# An antibody Fv against bacterial ribosome hibernation promoting factor

The binder covered a patch of ribosome hibernation promoting factor where β-strands, carrying both hydrophobic and charged side chains, run beside an arginine-rich helix. Every structure and every change in binding described here came from a computational model, and none was observed in an experiment.

Target sequence: MNLQIQSHDFALTEGLRQHVETRLACALNHGQEVVTRIVVRLADVNGPRGGEDKSCSIEVRIKGAPALVVEDTQSDLYVAVDRASGRIGRTLDRYLARRREAAMPAASQQPSPAEERP

Starting design: VH: QVQLVQSGAEVKKPGSSVKVSCKASGGLSDDDIISWVRQAPGQGLEWMGRIFIDYLKANYAQKFQGRVTITADKSTSTAYMELSSLRSEDTAVYYCARSSDREPLGDLGFHYWGQGTLVTVSS VL: DIQMTQSPSSVSASVGDRVTITCRASQGIDYFLAWYQQTPGKAPKLLIYAASYLQSGVPSRFSGSGSGTDFTLTISSLQPEDFATYYCQQSYSARRTFGPGTKVDIK

The predicted pose of the binder on its target:
């Protein structure tokens, strides 16, 4: 898994970087076989105007499938990271469950490799 | 299936407030995000803000910061938008909208829309 | 906030015509762009999300392309139900913004 962290309108501290890395490692551990890249975008929505909104967007790129994208906004950037990490973890879990159901052998059937997700 | 049903049309005086409701007939889950979008007569769409259902935190468009409050009640599966200090230019149809959690990129689009609520501000 | 513009503001077209609508962002928004259709008196309808992904139930005559700052919605063969106003919307920023709209009228 390859993790990229982008920050908008503020400097990314080492503490915040480590927090993101730790939270995403935990949240996405079950998807290591299918996840090819993770992009985290952090922003201070109100910027230097003294804003109370911090945003975290997490994009998880999946081998042979559309990406999973979630976001969260909080007054504290660490909390925004925590909540978005929870969301992407649950979203990945739902994707993997649907993938397992589609791959389960039905009597006399196999999933077609040419059929894409909608 | 999934429906967002909004409260009825309202006529308001300048300086007052309006609170529009938006009920999710299929329920609201903790992963849901409800957005509010308005459209003045003959004008385009304007994003006002959104609320994250799991912790009830909202963020707003800069234009509406300080005048709009977006809230939700999980027990009734209903989101609310309150706009204060109404002016004639706030006359518009107000929509609620939500993303689909069944699409991989669902947070990137508004898949479901309420029917709209006309708010008329006149003396 | 990220400013969105659309071109043209309106276009007159006939059934069967190819219609192209452009959308431009004031800064890079990667692929985080959606397109909506609105007929008079109705709520908007999502057509395209993430620049190029067709929403379920939307006819294949609609397509989207672009990334960064420049995006295009194309209707390959206009149908009577396609006479509407079309809006782009960025979802890159936590503060979403819409374009001003493009009205497609019957010629």
């Amino acid at each position: 898994m390859n993790l990229q962290i982008q920050s908008h309108d503020f400097a990314l501290t080492e503490g915040l970087r480590q927090h993101v890395e730790t939270r995403l490692a935990c949240a996405l551990n079950h998807g290591q076989e299918v996840v090819t890249r993770i992009v985290v975008r952090l922003a201070d929505v109100n910027g230097p105007r003294g804003g109370e909104d911090k945003s975290c967007s997490i994009e998880v790129r999946i081998k042979g499938a559309p990406a999973l994208v979630v976001e969260d906004t909080q007054s504290d950037l660490y909390v925004a990271v925590d909540r978005a990490s929870g969301r992407i973890g649950r979203t990945l879990d739902r994707y993997l469950a649907r993938r397992r159901e589609a791959a389960m052998p039905a009597a006399s059937q196999q999933p077609s490799p040419a059929e894409e997700r909608p | 299936q999934v429906q967002l049903v909004q409260s009825g049309a309202e006529v308001k005086k300048p300086g007052s407030s309006v609170k529009v409701s938006c009920k999710a007939s299929g329920g609201l889950s903790d992963d849901d995000i409800i957005s509010w979008v308005r459209q003045a007569p003959g004008q385009g769409l304007e994003w006002m803000g959104r609320i994250f259902i799991d912790y009830l935190k909202a963020n707003y468009a800069q234009k509406f910061q300080g005048r709009v409050t977006i809230t939700a009640d999980k027990s009734t599966s209903t989101a609310y938008m309150e706009l204060s200090s109404l002016r004639s230019e706030d006359t518009a149809v107000y929509y609620c909208a939500r993303s689909s959690d069944r699409e991989p990129l669902g947070d990137l689009g508004f898949h479901y829309w309420g029917q709209g609520t006309l708010v008329t501000v006149s003396s | 906030d990220i400013q969105m513009t659309q071109s043209p503001s309106s276009v007159s077209a006939s059934v069967g015509d190819r219609v192209t609508i452009t959308c431009r962002a004031s800064q890079g928004i990667d692929y985080f762009l959606a397109w909506y259709q609105q007929t008079p008196g109705k709520a908007p309808k999502l057509l395209i999300y993430a620049a190029s992904y067709l929403q379920s139930g939307v006819p294949s005559r609609f397509s989207g392309s672009g990334s960064g700052t420049d995006f295009t919605l194309t209707i390959s063969s206009l149908q009577p139900e396609d006479f509407a106003t079309y809006y782009c919307q960025q979802s890159y920023s936590a503060r979403r913004t819409f374009g001003p709209g493009t009205k497609v009228d019957i010629k």

H: and L: mark the binder's heavy and light chains, and residues without a prefix belong to the target. Numbering is sequential along each chain. Each variant was built on the working design, the best one up to that point, and compared with it.

## The heavy-chain loops and the strand around E71

H:D107→A scored above the starting design and became the working design. In CDR-H3, the aspartate had only grazed V69, V70 and E71, and alanine stayed similarly marginal. Removing a negative charge from beside valines and a glutamate probably relieved an unfavorable environment. Nearby, H:D101 gained a salt bridge to R87 and H:P104 settled against L68.

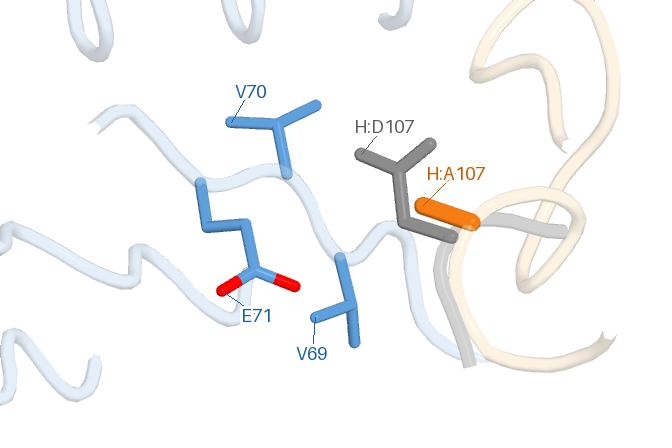
H:D107→A beside V69, V70 and E71, with the old side chain in gray, the new one in orange and target residues in blue. Only one of the repeated predictions is pictured each time, with dashes for its possible hydrogen bonds; the description keeps to bonds found in a majority of the models.

H:R50→Y/L:D30→N scored below the working design. Tyrosine in CDR-H2 hydrogen-bonded to E71 and T73 but could not replace the arginine's salt bridge to E71. In CDR-L1, asparagine gave up the salt bridge to R41. Either lost charge pair could have been responsible.

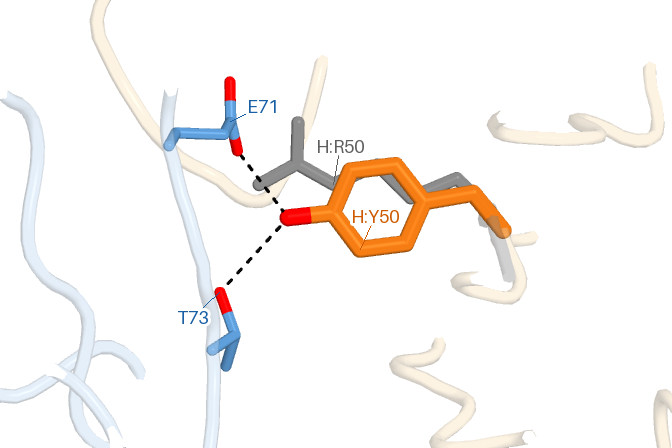
H:R50→Y with E71 and T73.

With H:E103→G, the score fell below that of the working design. This CDR-H3 glutamate had paired with R98 on the helix, whereas glycine only brushed the target. The lost salt bridge was a likely cause, though glycine may also have loosened the loop.

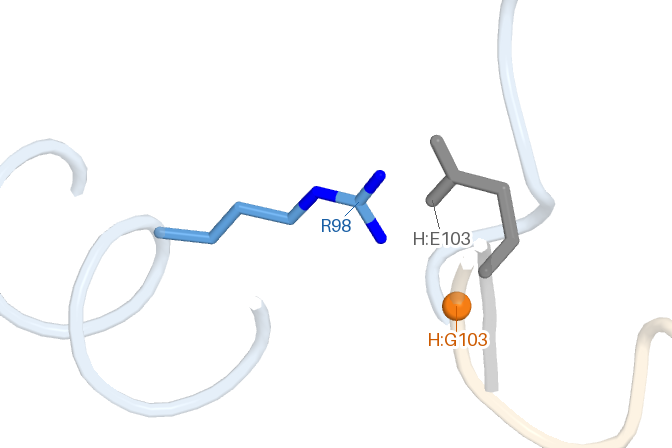
H:E103→G with R98.

H:F52→Y scored level with the working design. The CDR-H2 ring shifted from E71 and D72 toward D72 and T73. It gained a hydrogen bond to T73 while H:R50 lost its own, which may have evened things out.

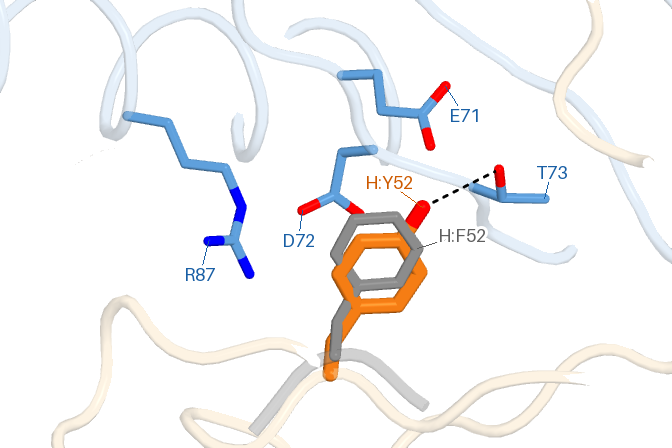
H:F52→Y among E71, D72, T73 and R87.

H:A107→D/L:D30→E came in below the working design. The restored aspartate hydrogen-bonded to the backbone of E71 but sat close to its negative side chain, and H:D101 lost R87. The longer light-chain glutamate kept the R41 salt bridge while approaching E59. Both substitutions brought like charges together, and the first undid an earlier gain.

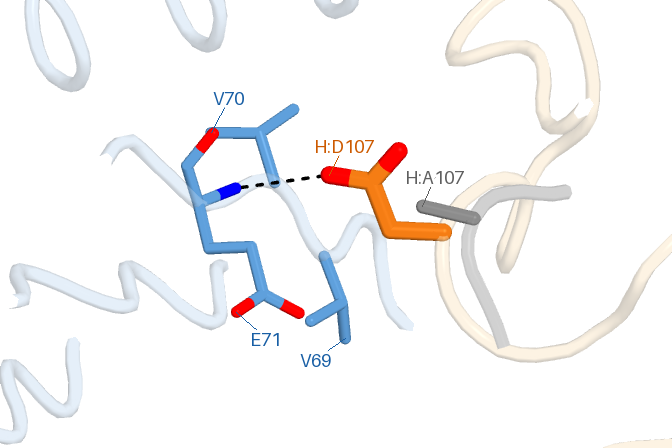
H:A107→D beside V69, V70 and E71.

## The helix face and the light-chain patch at R41

H:D31→N/H:Y55→R scored about the same as the working design. Asparagine in CDR-H1 gave up salt bridges to R90 and R94. Arginine in CDR-H2 still lay against R83, but traded the tyrosine's hydrogen bond for a like-charge encounter. The contacts did not explain why this cost so little.

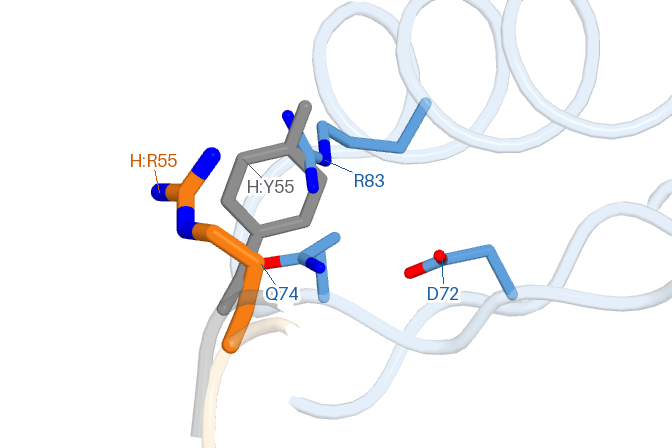
H:Y55→R near D72, Q74 and R83.

H:E103→W/L:F32→E scored far below the working design. The glutamate that had paired with R98 and the CDR-L1 ring that had rested on R41 were both gone. The model found no reliable binding pose, so the new contacts could not be read.

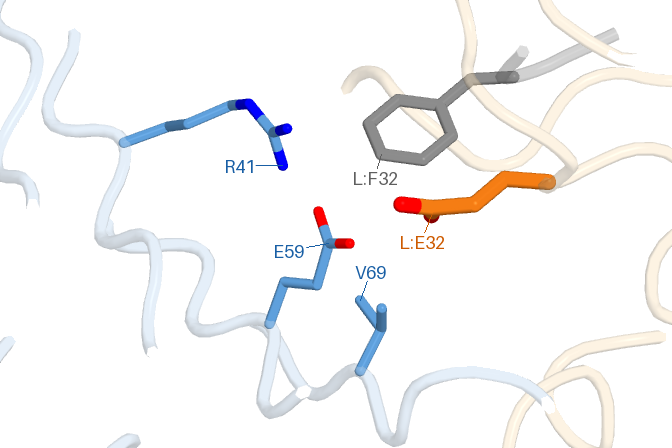
L:F32→E with R41, E59 and V69.

H:R50→G/H:P104→L also landed far below the working design, with no dependable pose. Glycine removed the side chain that had engaged E71 and T73, while leucine replaced the proline against L68 and may have changed the shape of CDR-H3. Their effects could not be separated.

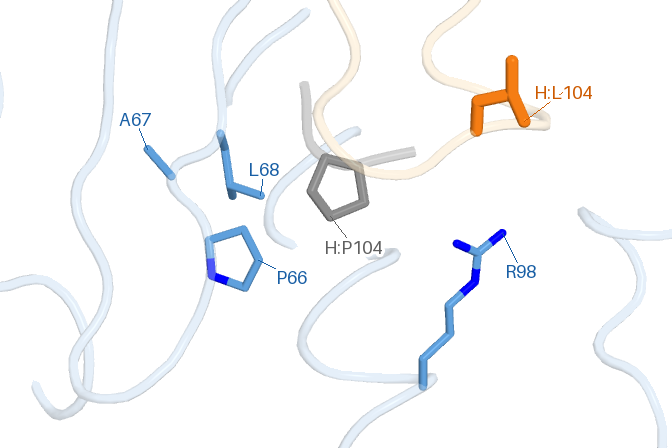
H:P104→L near P66, A67, L68 and R98, with the variant laid onto the earlier design's pose.

L:F32→V, on its own, scored far below the working design. Phenylalanine had lain against R41, which the shorter valine hardly reached. An aromatic face suits the flat, charged end of an arginine, and its loss may also have contributed to the earlier drop with glutamate here.

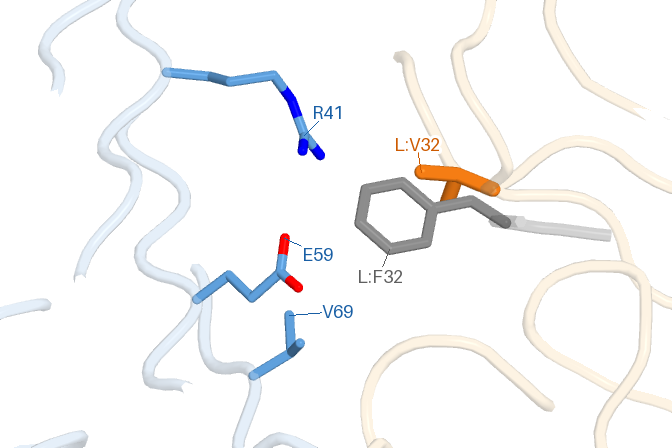
L:F32→V with R41, E59 and V69.

## CDR-H2 and the edges of the CDR3 loops

H:F52→Y/L:S91→A scored on a par with the working design. This time the tyrosine lay against D72 without bonding to T73, suggesting that its hydroxyl had no firm role. Neither serine nor alanine in CDR-L3 made lasting contact with the target.

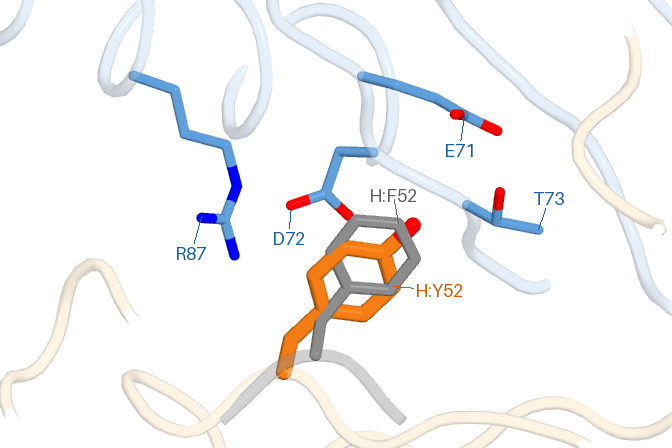
H:F52→Y among E71, D72, T73 and R87.

H:R98→S left the score essentially unchanged. At the base of CDR-H3, neither residue engaged the target consistently, which probably explained the tolerance.

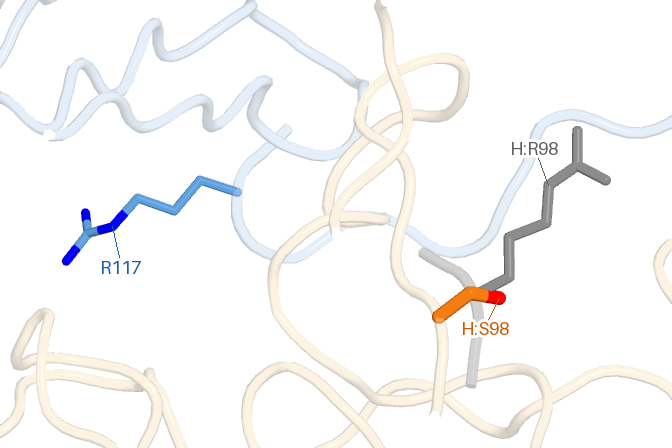
H:R98→S with target residue R117.

H:R102→L scored alongside the working design. The CDR-H3 arginine had rested against R94, while leucine made a backbone hydrogen bond to the target's R98. Such a bond needs no particular side chain, and the arginine appeared dispensable.

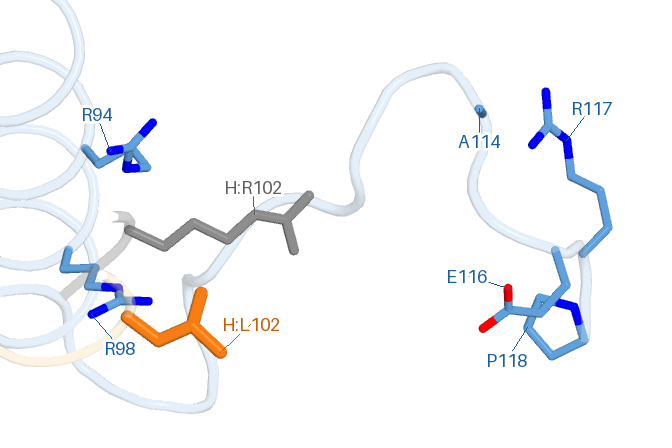
H:R102→L with R94, R98 and the target's tail from A114 to P118.

H:Y55→F/H:K57→Y scored above the working design, and both CDR-H2 substitutions were carried forward. Phenylalanine stayed against R83 without the former hydrogen bond. Where lysine had leaned on Q74, tyrosine spread across D53, T73, Q74 and S75 and hydrogen-bonded to D53. H:P104 also gained a backbone-to-backbone hydrogen bond with V69. The broader coverage at H:57 was a plausible cause, but this variant did not isolate it.

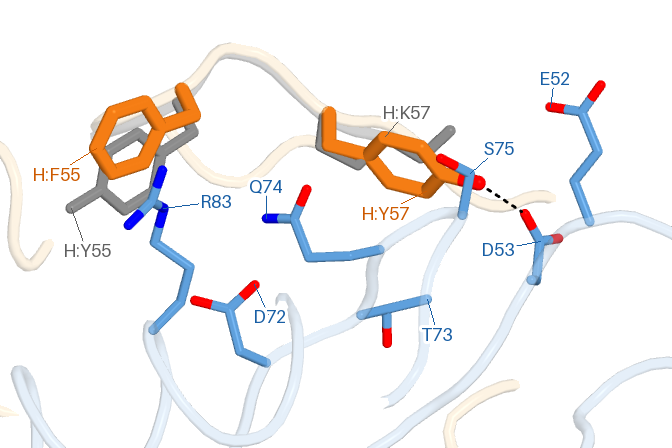
H:Y55→F/H:K57→Y with E52, D53, the D72 to S75 stretch and R83.

## CDR-L1 and the strand around V69

H:R102→S/L:Y31→W scored even with the new working design. Serine only skimmed R94 and R98, again suggesting little need for the arginine. Tryptophan in CDR-L1 lost the tyrosine's hydrogen bond to E59 but lay across E59, A67 and V69, perhaps making up the difference.

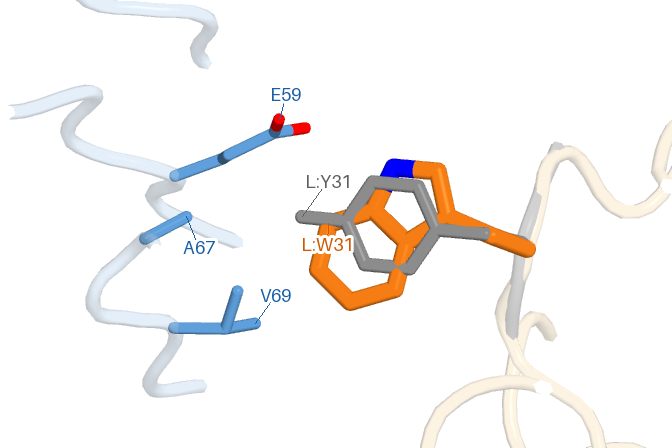
L:Y31→W with E59, A67 and V69.

H:Y57→K/L:Y31→H dropped below the working design. Lysine formed a salt bridge to D53 but covered less of the surface, and histidine kept the hydrogen bond to E59 without packing against it. H:P104 also lost its hold on L68 and V69. The result was consistent with a preference for large rings at these positions, though either substitution could have caused it.

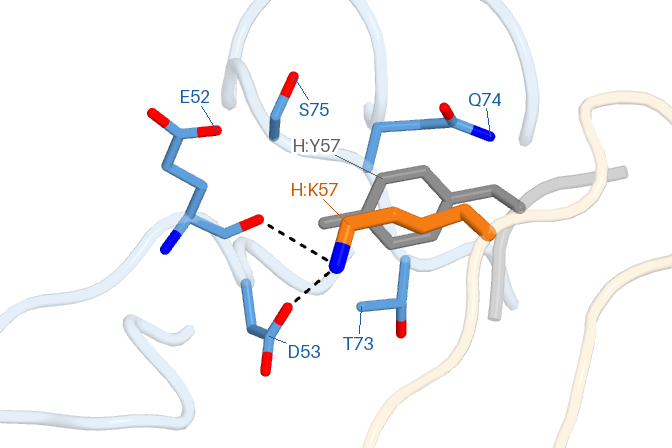
H:Y57→K with E52, D53, T73, Q74 and S75.

H:D30→T/H:L105→P scored no differently from the working design. The CDR-H1 position was peripheral with either residue. Proline in CDR-H3 gave up the leucine's contact with V69, and H:P104 lost L68 and V69 as well. The contacts offered no clear reason why these losses were tolerated.

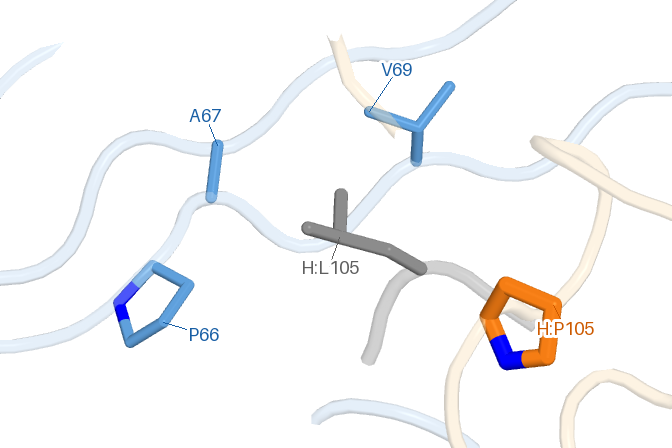
H:L105→P with P66, A67 and V69.

## The complete interface

The best design carried H:D107→A/H:Y55→F/H:K57→Y. It scored far above the starting design, and its interface was predicted with confidence.

Final design: VH: QVQLVQSGAEVKKPGSSVKVSCKASGGLSDDDIISWVRQAPGQGLEWMGRIFIDFLYANYAQKFQGRVTITADKSTSTAYMELSSLRSEDTAVYYCARSSDREPLGALGFHYWGQGTLVTVSS VL: DIQMTQSPSSVSASVGDRVTITCRASQGIDYFLAWYQQTPGKAPKLLIYAASYLQSGVPSRFSGSGSGTDFTLTISSLQPEDFATYYCQQSYSARRTFGPGTKVDIK

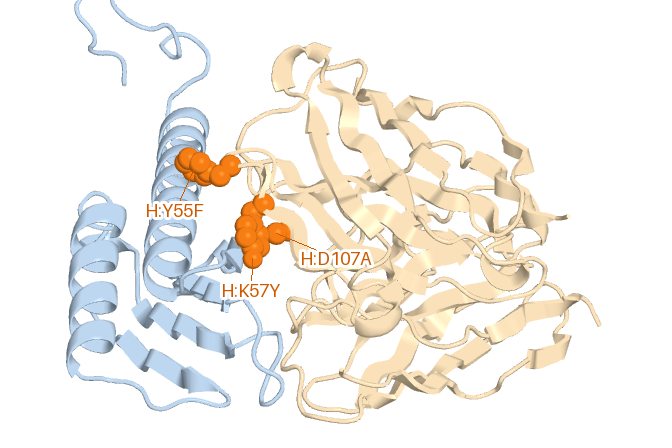
The final complex, with the target in pale blue, the binder in pale orange and side chains that differ from the start as orange spheres.

The predictions favored an aromatic ring at L:32 against R41 and an acid at H:103 facing R98, each supported by a single substitution. They also favored a small, neutral residue at H:107, beside V69 and E71, where it accompanied a salt bridge from H:D101 to R87.

Evidence from paired substitutions was less direct. It favored arginine at H:50 for E71 and T73, aspartate at L:30 for R41, proline at H:104 along L68 and V69, and tyrosine at H:57 over D53 and T73 to S75, together with phenylalanine at H:55. Either phenylalanine or tyrosine served at H:52, and tyrosine or tryptophan at L:31. There was more freedom at H:98 and H:102, and apparently at H:30, H:31, H:105 and L:91.

For predicted binding, the changes to avoid were shrinking the ring on R41, removing the acid facing R98, stripping charged partners from E71 and R41, and crowding acids against E71 or E59.